The target was a cobaltochelatase from Cyanobacteriota.

Target sequence: MHRIPATPGGWNPDTEGVIFIEQNPAPIIFITSADTDIQTTAACLEKLPEDFPSMRVVNLLQLQQELTIDTYAEEVLSHAKVIILRLLGGRSYWSYGLEVCKDTVSQTNASLFILPGDDRPDAELFSQSNMSISQVNLLWRYLTEGGVENFANGFKFIANTCLNTNYSYQLPLEIPRLGIYSCFN

Starting nanobody, numbered sequentially along the chain: DVQLQESGGGSVQAGGSLTLSCTASGLTSRYYVTGWYRQAPGKERELIATITSFGFAKYKDSVQGRFIITRDNTGDNTKSTVTLQMNRLKPEDTAVYYCNTIEARTGEETWGQGTRVTVSS

Structure prediction before any mutation:
């Protein structure tokens, strides 16, 4: 059993010492509050090549407590080459965790994608990524359009762009009412 | 090893203010949480405020709005000073105040020796 130490506002001062989220490091870490993202990521494993880089998906709600995200950063994020954040409610929703992720990649030079969790573009979140606007927007398009095929192609895009792989992938399936039609790199 | 040195306790009349300091040295983790606890006579130690390495602060309801925890982010990574400004003190704030630091990499807790705060009515 893992207990996450509490902070004020939901905290438990009586900790048993360090409480870790048990997750082995991987080159690609996807942090999201959406259960559908987690389910779709798991399902897309069948579409990914056998030699695809390892991935970990974690529910953002498990990282709300500051000591928990601090520990996760030192044990897991510090080994990542790509960190993907999908934030519902924008920057203010997870302001501390966002700062920890930005600090981590400043130390490791990992790629950081910061995406809104809804279907509205958010230039402020895009700009806090350390990748080009076109790259961040393209990943956001894959995840927002959704579905196993779009997720699988999005992860192949990530691996090619950030991890020097050479997978074939298709452009996102676009829905006419979405506000962005991206040119691809 | 992490070493904690607390200071700033003492006696004050109700309505007064005091400032506590906790200086940590020997930190090895990049991230750590510093907390202030207090223990009144006959009561259990309670956590009243925390601050993260980036200065994000949280407070127990009983001190919210009266106490302010801050962090000095200057200097090297091996030293840190955390300050607890206590305003509008009440007799029920009388306690021994302890600082505590938890390093994220190891989960190791370090406690200060405590500093006594007495608030007379």
């Amino acid at each position: 059993m893992h207990r996450i130490p509490a902070t004020p506002g939901g905290w438990n001062p009586d900790t048993e010492g360090v409480i870790f989220i048990e997750q082995n490091p991987a080159p690609i870490i996807f942090i999201t509050s959406a259960d559908t993202d987690i389910q779709t990521t798991a399902a897309c494993l069948e579409k990914l090549p056998e030699d695809f880089p390892s991935m970990r998906v974690v529910n953002l709600l498990q990282l709300q407590q500051e000591l928990t995200i601090d520990t996760y950063a030192e044990e897991v994020l510090s080994h990542a080459k790509v960190i993907i954040l999908r934030l519902l409610g924008g920057r203010s929703y997870w302001s501390y965790g966002l700062e920890v992720c930005k600090d981590t990649v400043s130390q490791t030079n990992a790629s950081l994608f910061i995406l809104p969790g809804d279907d509205r573009p958010d230039a402020e979140l895009f700009s806090q990524s350390n990748m080009s606007i076109s790259q961040v927007n393209l990943l956001w398009r894959y995840l927002t359009e959704g579905g196993v095929e779009n997720f699988a192609n999005g992860f192949k895009f990530i691996a090619n762009t950030c991890l020097n792989t050479n997978y074939s992938y298709q452009l996102p399936l676009e829905i006419p009412r979405l506000g962005i039609y991206s040119c691809f790199n | 090893d992490v070493q904690l040195q607390e200071s700033g306790g003492g006696s004050v009349q109700a309505g007064g203010s005091l400032t506590l300091s906790c200086t940590a040295s020997g930190l090895t983790s990049r991230y750590y949480v510093t907390g202030w606890y207090r223990q009144a006579p006959g009561k259990e130690r309670e956590l009243i405020a925390t601050i993260t390495s980036f200065g994000f602060a949280k407070y127990k309801d009983s001190v919210q709005g009266r106490f302010i925890i801050t962090r000095d982010n200057t200097g090297d990574n091996t030293k840190s000073t955390v300050t607890l400004q206590m305003n509008r003190l009440k007799p029920e704030d009388t306690a021994v105040y302890y600082c505590n630091t938890i390093e994220a990499r190891t989960g190791e807790e370090t406690w200060g020796q405590g500093t006594r705060v007495t608030v007379s009515s």

All structures and binding outcomes here were predicted from modeled complexes, not measured.

The first candidate carried R30F and Y32S in the nanobody's CDR1. R30 had formed a salt bridge with target D103, a backbone hydrogen bond to E74 and a contact with Q107, while Y32 only grazed target D70. Relative to the baseline, the starting nanobody, the pair was predicted to disfavor complex formation. No reliable binding mode emerged. Losing the salt bridge may have mattered, though either mutation could have been responsible.

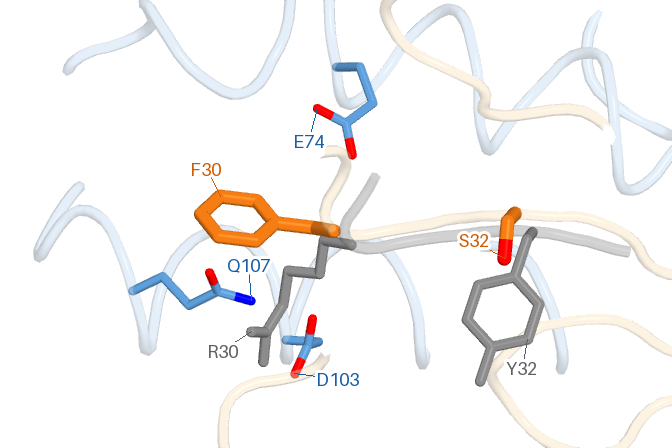
R30F and Y32S near target E74, D103 and Q107, with old side chains in gray, new ones in orange and target residues in blue. In every panel, a dashed line is a polar contact in that particular model; a bond that most other predictions lack is treated as absent in the text.

I102F changed a CDR3 residue that rested against target L67. It made predicted binding weaker, and the model could not place the nanobody with confidence. The larger, rigid ring may not have fitted where isoleucine had.

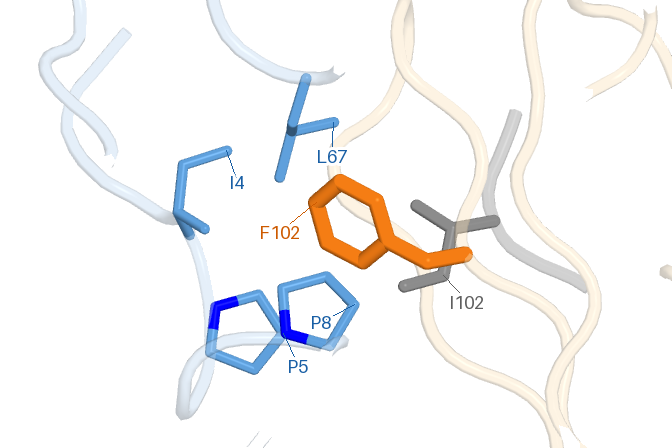
I102F with target I4, P5, P8 and L67.

F54L in CDR2 was paired with T106D in CDR3. F54 lay against target Y96, E99, V100 and D103, and T106 had no stable contact. Against the baseline, the candidate held a large advantage in predicted binding and became the new baseline. L54 touched the same helical patch, and D106 stayed free of the target. Leucine may have fitted more comfortably, but this pair alone could not assign the credit.

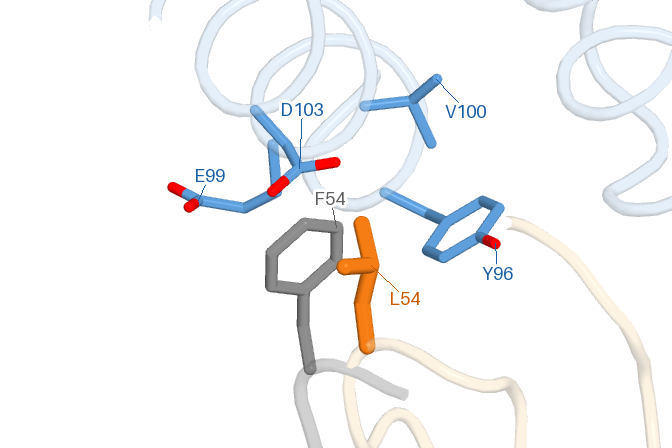
F54L with target Y96, E99, V100 and D103.

Y31I and F56T replaced aromatics in CDR1 and CDR2. Y31 had packed against target D70, A73, E74, V100 and D103, hydrogen bonding to D103, T104 and, through the backbone, E74. F56 had covered target S95, Y96 and E99. In the model, the pair strongly disfavored complex formation relative to the baseline. No dependable pose was found, plausibly because short, branched side chains could not replace the rings' broad surfaces.

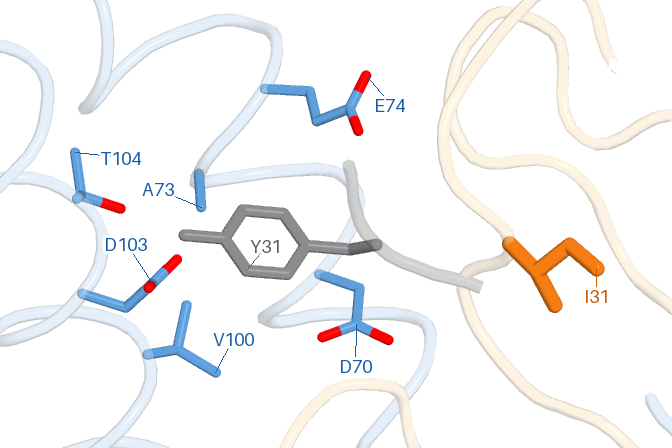
Y31I, overlaid on the baseline pose, with target D70, A73, E74, V100, D103 and T104.

V33I lengthened a CDR1 side chain that, in the current baseline, just brushed target D70. It made predicted binding stronger and was carried forward. I33 packed against target E66 and L67, so the extra carbon probably filled a small gap beside that helix.

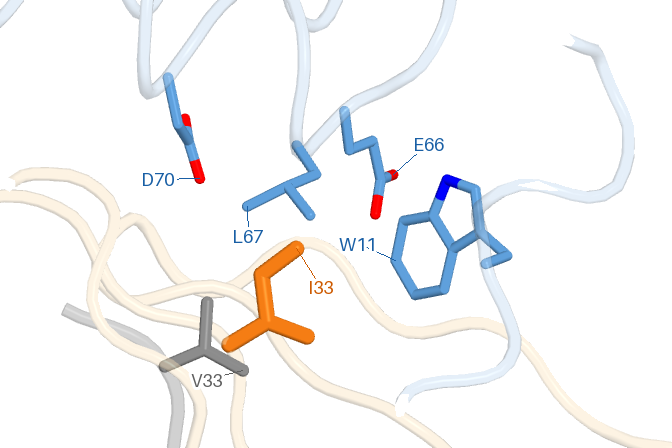
V33I with target W11, E66, L67 and D70.

The next candidate combined R30T with A104G in CDR3. R30 still contacted target E74, D103 and Q107, and A104 sat against target D70 and E74. In predicted binding, the advantage went to the baseline. T30 kept the backbone bond to target E74 and hydrogen bonded to it further, but lost D103 and Q107. G104 only skimmed target F20, L67 and T71. The nanobody shifted, bringing its K60 onto target W11 and its R105 to target I21 and E22. These gains apparently did not repay the lost salt bridge and packing.

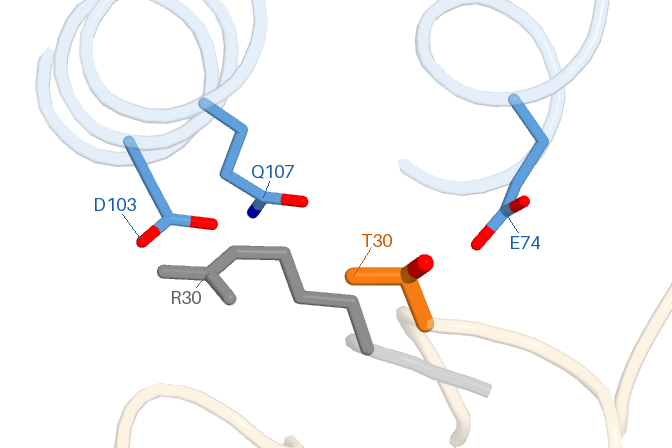
R30T with target E74, D103 and Q107.

T52S and L54D both fell in CDR2, where T52 touched target E66 and Y96, and L54 covered target Y96, E99, V100 and D103. Compared with the baseline, they were predicted to disfavor complex formation heavily, and no credible pose remained. An aspartate between the target's acidic E99 and D103 was a likely source of repulsion, though serine also removed a methyl group that could pack.

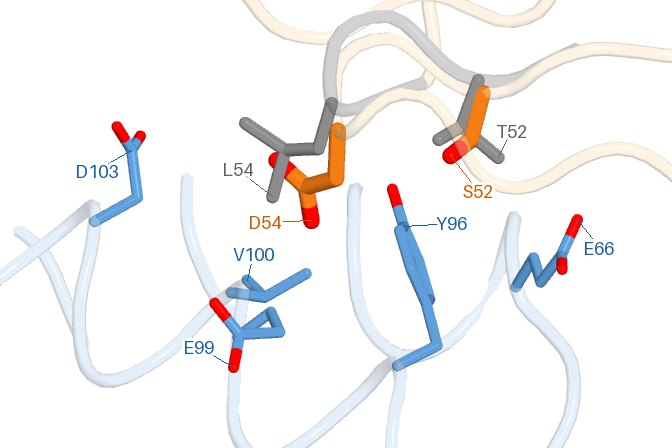
L54D and T52S, overlaid on the baseline pose, with target E66, Y96, E99, V100 and D103.

T50L and F56L put leucines into CDR2. T50 had touched target W11, and F56 had lain across target S95, Y96 and E99. Together they made modeled binding weaker. L50 still met target W11, while L56 contacted E66 and Y96 but not S95 or E99. The nanobody's T52 gained a hydrogen bond to target Y96. Reduced coverage at position 56 was one possible cause, and extra bulk at 50 another.

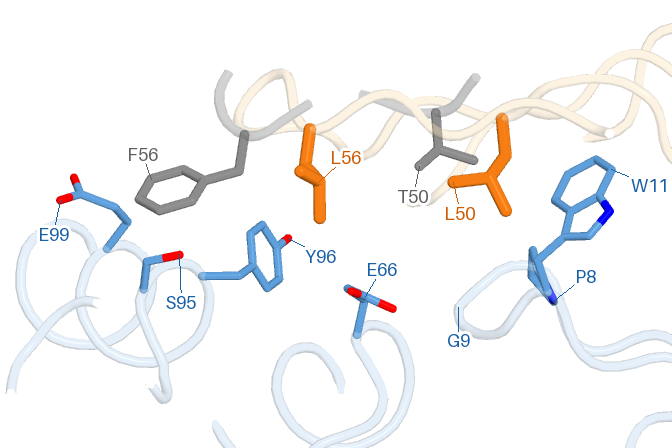
F56L and T50L with target W11, E66, S95, Y96 and E99.

N100D added a charge at a CDR3 position with no lasting target contact. Predicted binding was roughly tied with the baseline, which was retained. D100 made no stable contact either, which probably explained the indifference, although the nanobody's K60 now touched target W11.

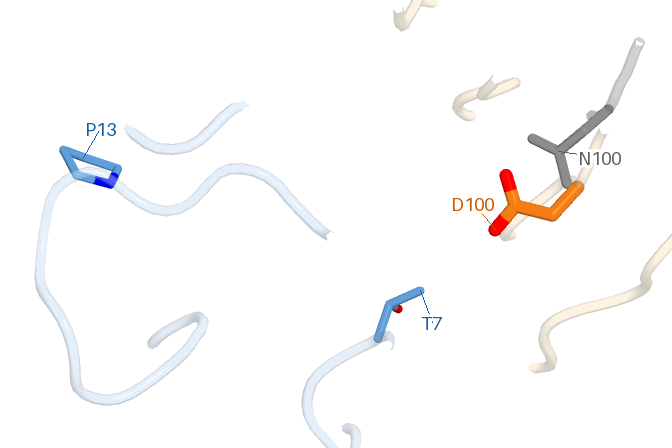
N100D with target T7 and P13.

G55D in CDR2 and G107L in CDR3 replaced glycines that had no steady hold on the target. Relative to the baseline, the pair was predicted to favor complex formation, and both mutations were kept. L107 reached target F20, L67 and T71, D55 made no stable contact, and the nanobody's S29 gained a hydrogen bond to target E74. Covering that largely hydrophobic patch was a plausible benefit, although neither mutation was tested alone.

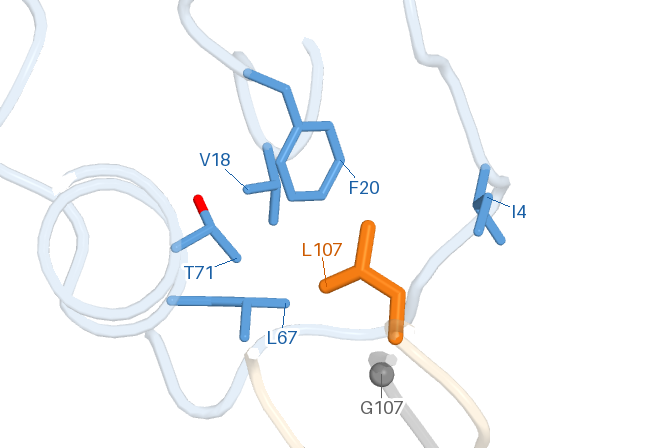
G107L with target I4, V18, F20, L67 and T71.

L54F came with Y59H, also in CDR2. L54 sat on target Y96, E99, V100 and D103, while Y59 made slight contact with target W11. The pair made predicted binding much weaker. F54 retained only target D103, and H59 had no steady partner. In CDR1, R30 lost its backbone bond to target E74 and Y31 its packing on target D103, suggesting that the disturbance spread to the neighboring loop.

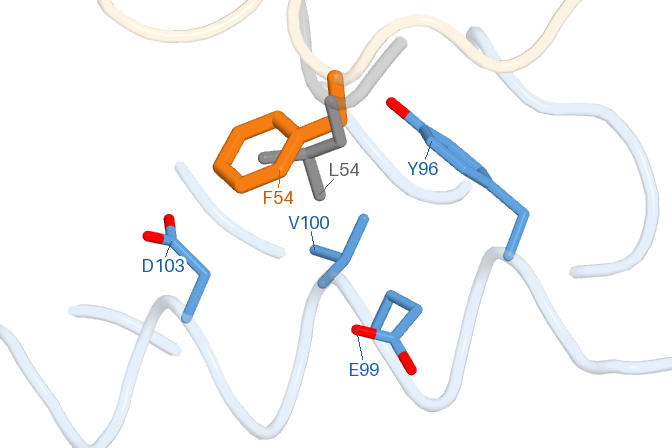
L54F with target Y96, E99, V100 and D103.

Y31A removed the CDR1 ring that spanned target D70, A73, E74, V100 and D103 and hydrogen bonded to D103 and T104. The baseline had a large advantage in predicted binding. A31 reached only target D70, and the nanobody's L107 left target T71, although its T52 gained a hydrogen bond to target Y96. This single mutation suggested that the side chain at 31 was an anchor bridging two helical stretches of the target.

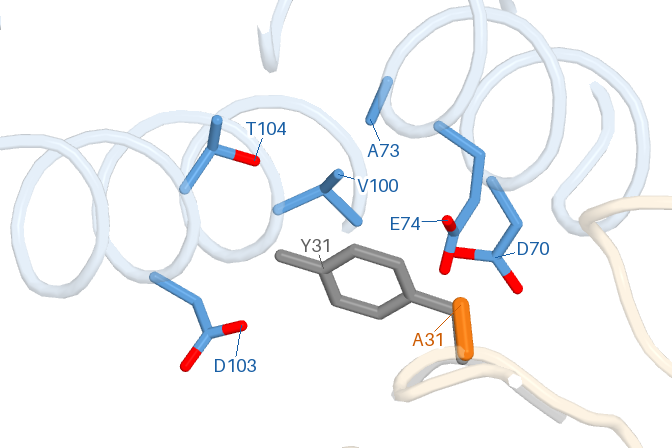
Y31A with target D70, A73, E74, V100, D103 and T104.

Another candidate joined Y32F to L54F. Y32 had been at the fringe of target D70, and L54 on its usual patch from Y96 to D103. Relative to the baseline, the modeled complex was strongly disfavored. F32 made no stable contact, while F54 kept all of leucine's partners. The nanobody's S53 gained packing on target Y96, and its K58 lost packing on target E66. These small changes did little to explain so large a drop.

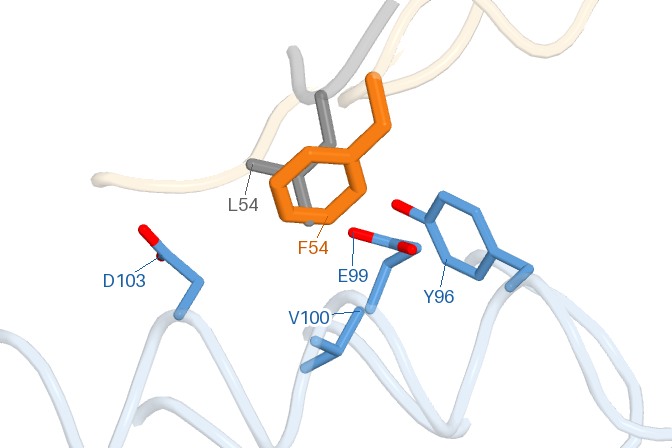
L54F with target Y96, E99, V100 and D103.

Y31R and L107F altered the CDR1 anchor, which stretched from target D70 to T104, and the CDR3 leucine on target F20, L67 and T71. They made predicted binding weaker. R31 preserved much of the packing, formed a salt bridge with target D103 and hydrogen bonded to T104. F107 lost target L67, while the nanobody's R30 lost its backbone bond to target E74 and its A104 left target T71. Complementary charge apparently could not offset a poorer fit at one or both sites.

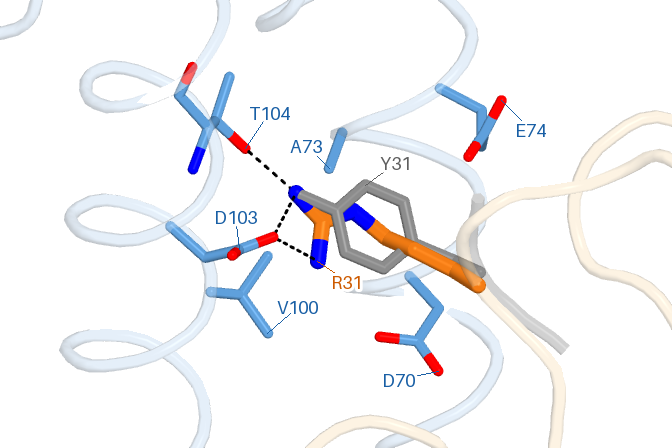
Y31R with target D70, A73, E74, V100, D103 and T104.

I33R was combined with A57I in CDR2. I33 had nestled against target E66 and L67, and A57 had no regular contact. The predicted binding advantage lay with the baseline. R33 kept target L67 and formed a salt bridge with D14, while I57 stayed unengaged. The pose moved, separating the nanobody's S29, L47 and T52 from target E74, W11 and E66, respectively. Accommodating the long arginine may have cost more than its salt bridge returned.

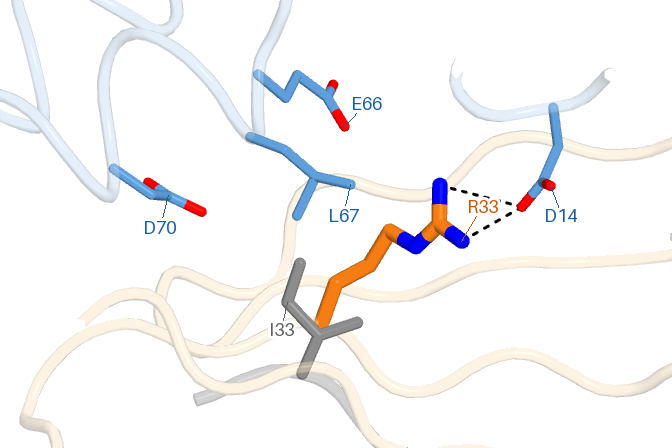
I33R with target D14, E66, L67 and D70.

I33Y and E109S changed the CDR1 residue on target E66 and L67 and a CDR3 residue that lightly touched target T7. Relative to the baseline, they were predicted to disfavor complex formation. Y33 merely grazed target E66, and S109 had no stable contact. The nanobody's Y31 gained a hydrogen bond to the backbone of target V100, but its S29 lost the one to target E74. The ring was perhaps too bulky for the space isoleucine had filled.

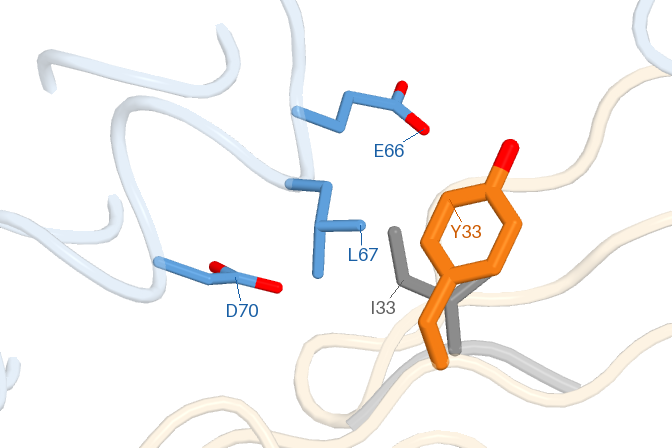
I33Y with target E66, L67 and D70.

L54F was also tried alone, replacing the leucine on target Y96, E99, V100 and D103. It made predicted binding far weaker. F54 touched the same residues, but the nanobody's K58 and L107 lost their packing on target E66 and T71, respectively. This isolated a preference for leucine and supported its role in the earlier gain with T106D. The ring may have kept the rest of the nanobody from seating closely, though the contacts did not establish that.

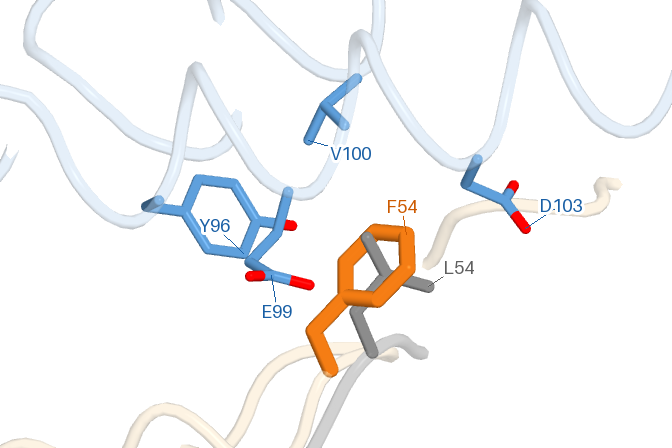
L54F with target Y96, E99, V100 and D103.

Y31F removed the hydroxyl from the tyrosine that packed across target D70, A73, E74, V100 and D103 and hydrogen bonded to D103 and T104. In predicted binding it was about level with the baseline, so tyrosine stayed. F31 kept the packing without the hydrogen bonds, and a shift in pose brought the nanobody's I33 and I102 onto target W11. Alongside Y31A, this suggested that the ring mattered more than the hydroxyl.

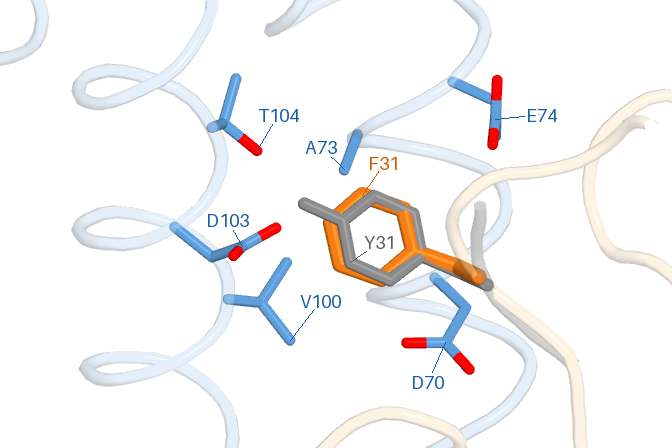
Y31F with target D70, A73, E74, V100, D103 and T104.

The best design overall carried V33I, F54L, G55D, T106D and G107L. Its interface was modeled with confidence, and its predicted binding was far better than that of the starting nanobody.

Final sequence: DVQLQESGGGSVQAGGSLTLSCTASGLTSRYYITGWYRQAPGKERELIATITSLDFAKYKDSVQGRFIITRDNTGDNTKSTVTLQMNRLKPEDTAVYYCNTIEARDLEETWGQGTRVTVSS

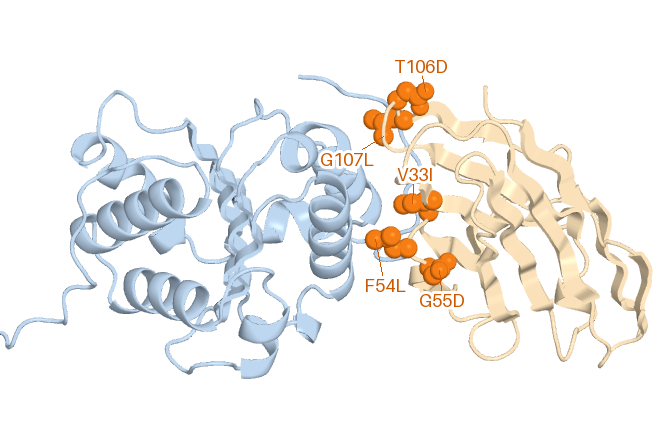
The whole final complex, with the target in pale blue, the nanobody in pale orange and the side chains that differ from the start as orange spheres.

The predictions favored close packing across the target's helical surface. The clearest preferences in the nanobody were an aromatic ring at 31, tyrosine or phenylalanine, spanning target D70 to E74 and V100 to D103; leucine at 54 against target Y96, E99, V100 and D103; and isoleucine at 33 and 102 beside target L67. Paired mutations gave more tentative support to leucine at 107 on target F20, L67 and T71, phenylalanine at 56 over target Y96, and arginine at 30 opposite target D103. The nanobody's K58 and R105 formed further salt bridges with target E66 and E74, but were never varied.

The predictions argued against stripping position 31 to alanine or putting phenylalanine at 54 or 102. With less certainty, they also argued against aspartate at 54 and large side chains at 33. Although the target surface was acidic, candidates that gained salt bridges through new arginines at 31 or 33 were predicted to bind less well, so shape appeared to matter more than added charge.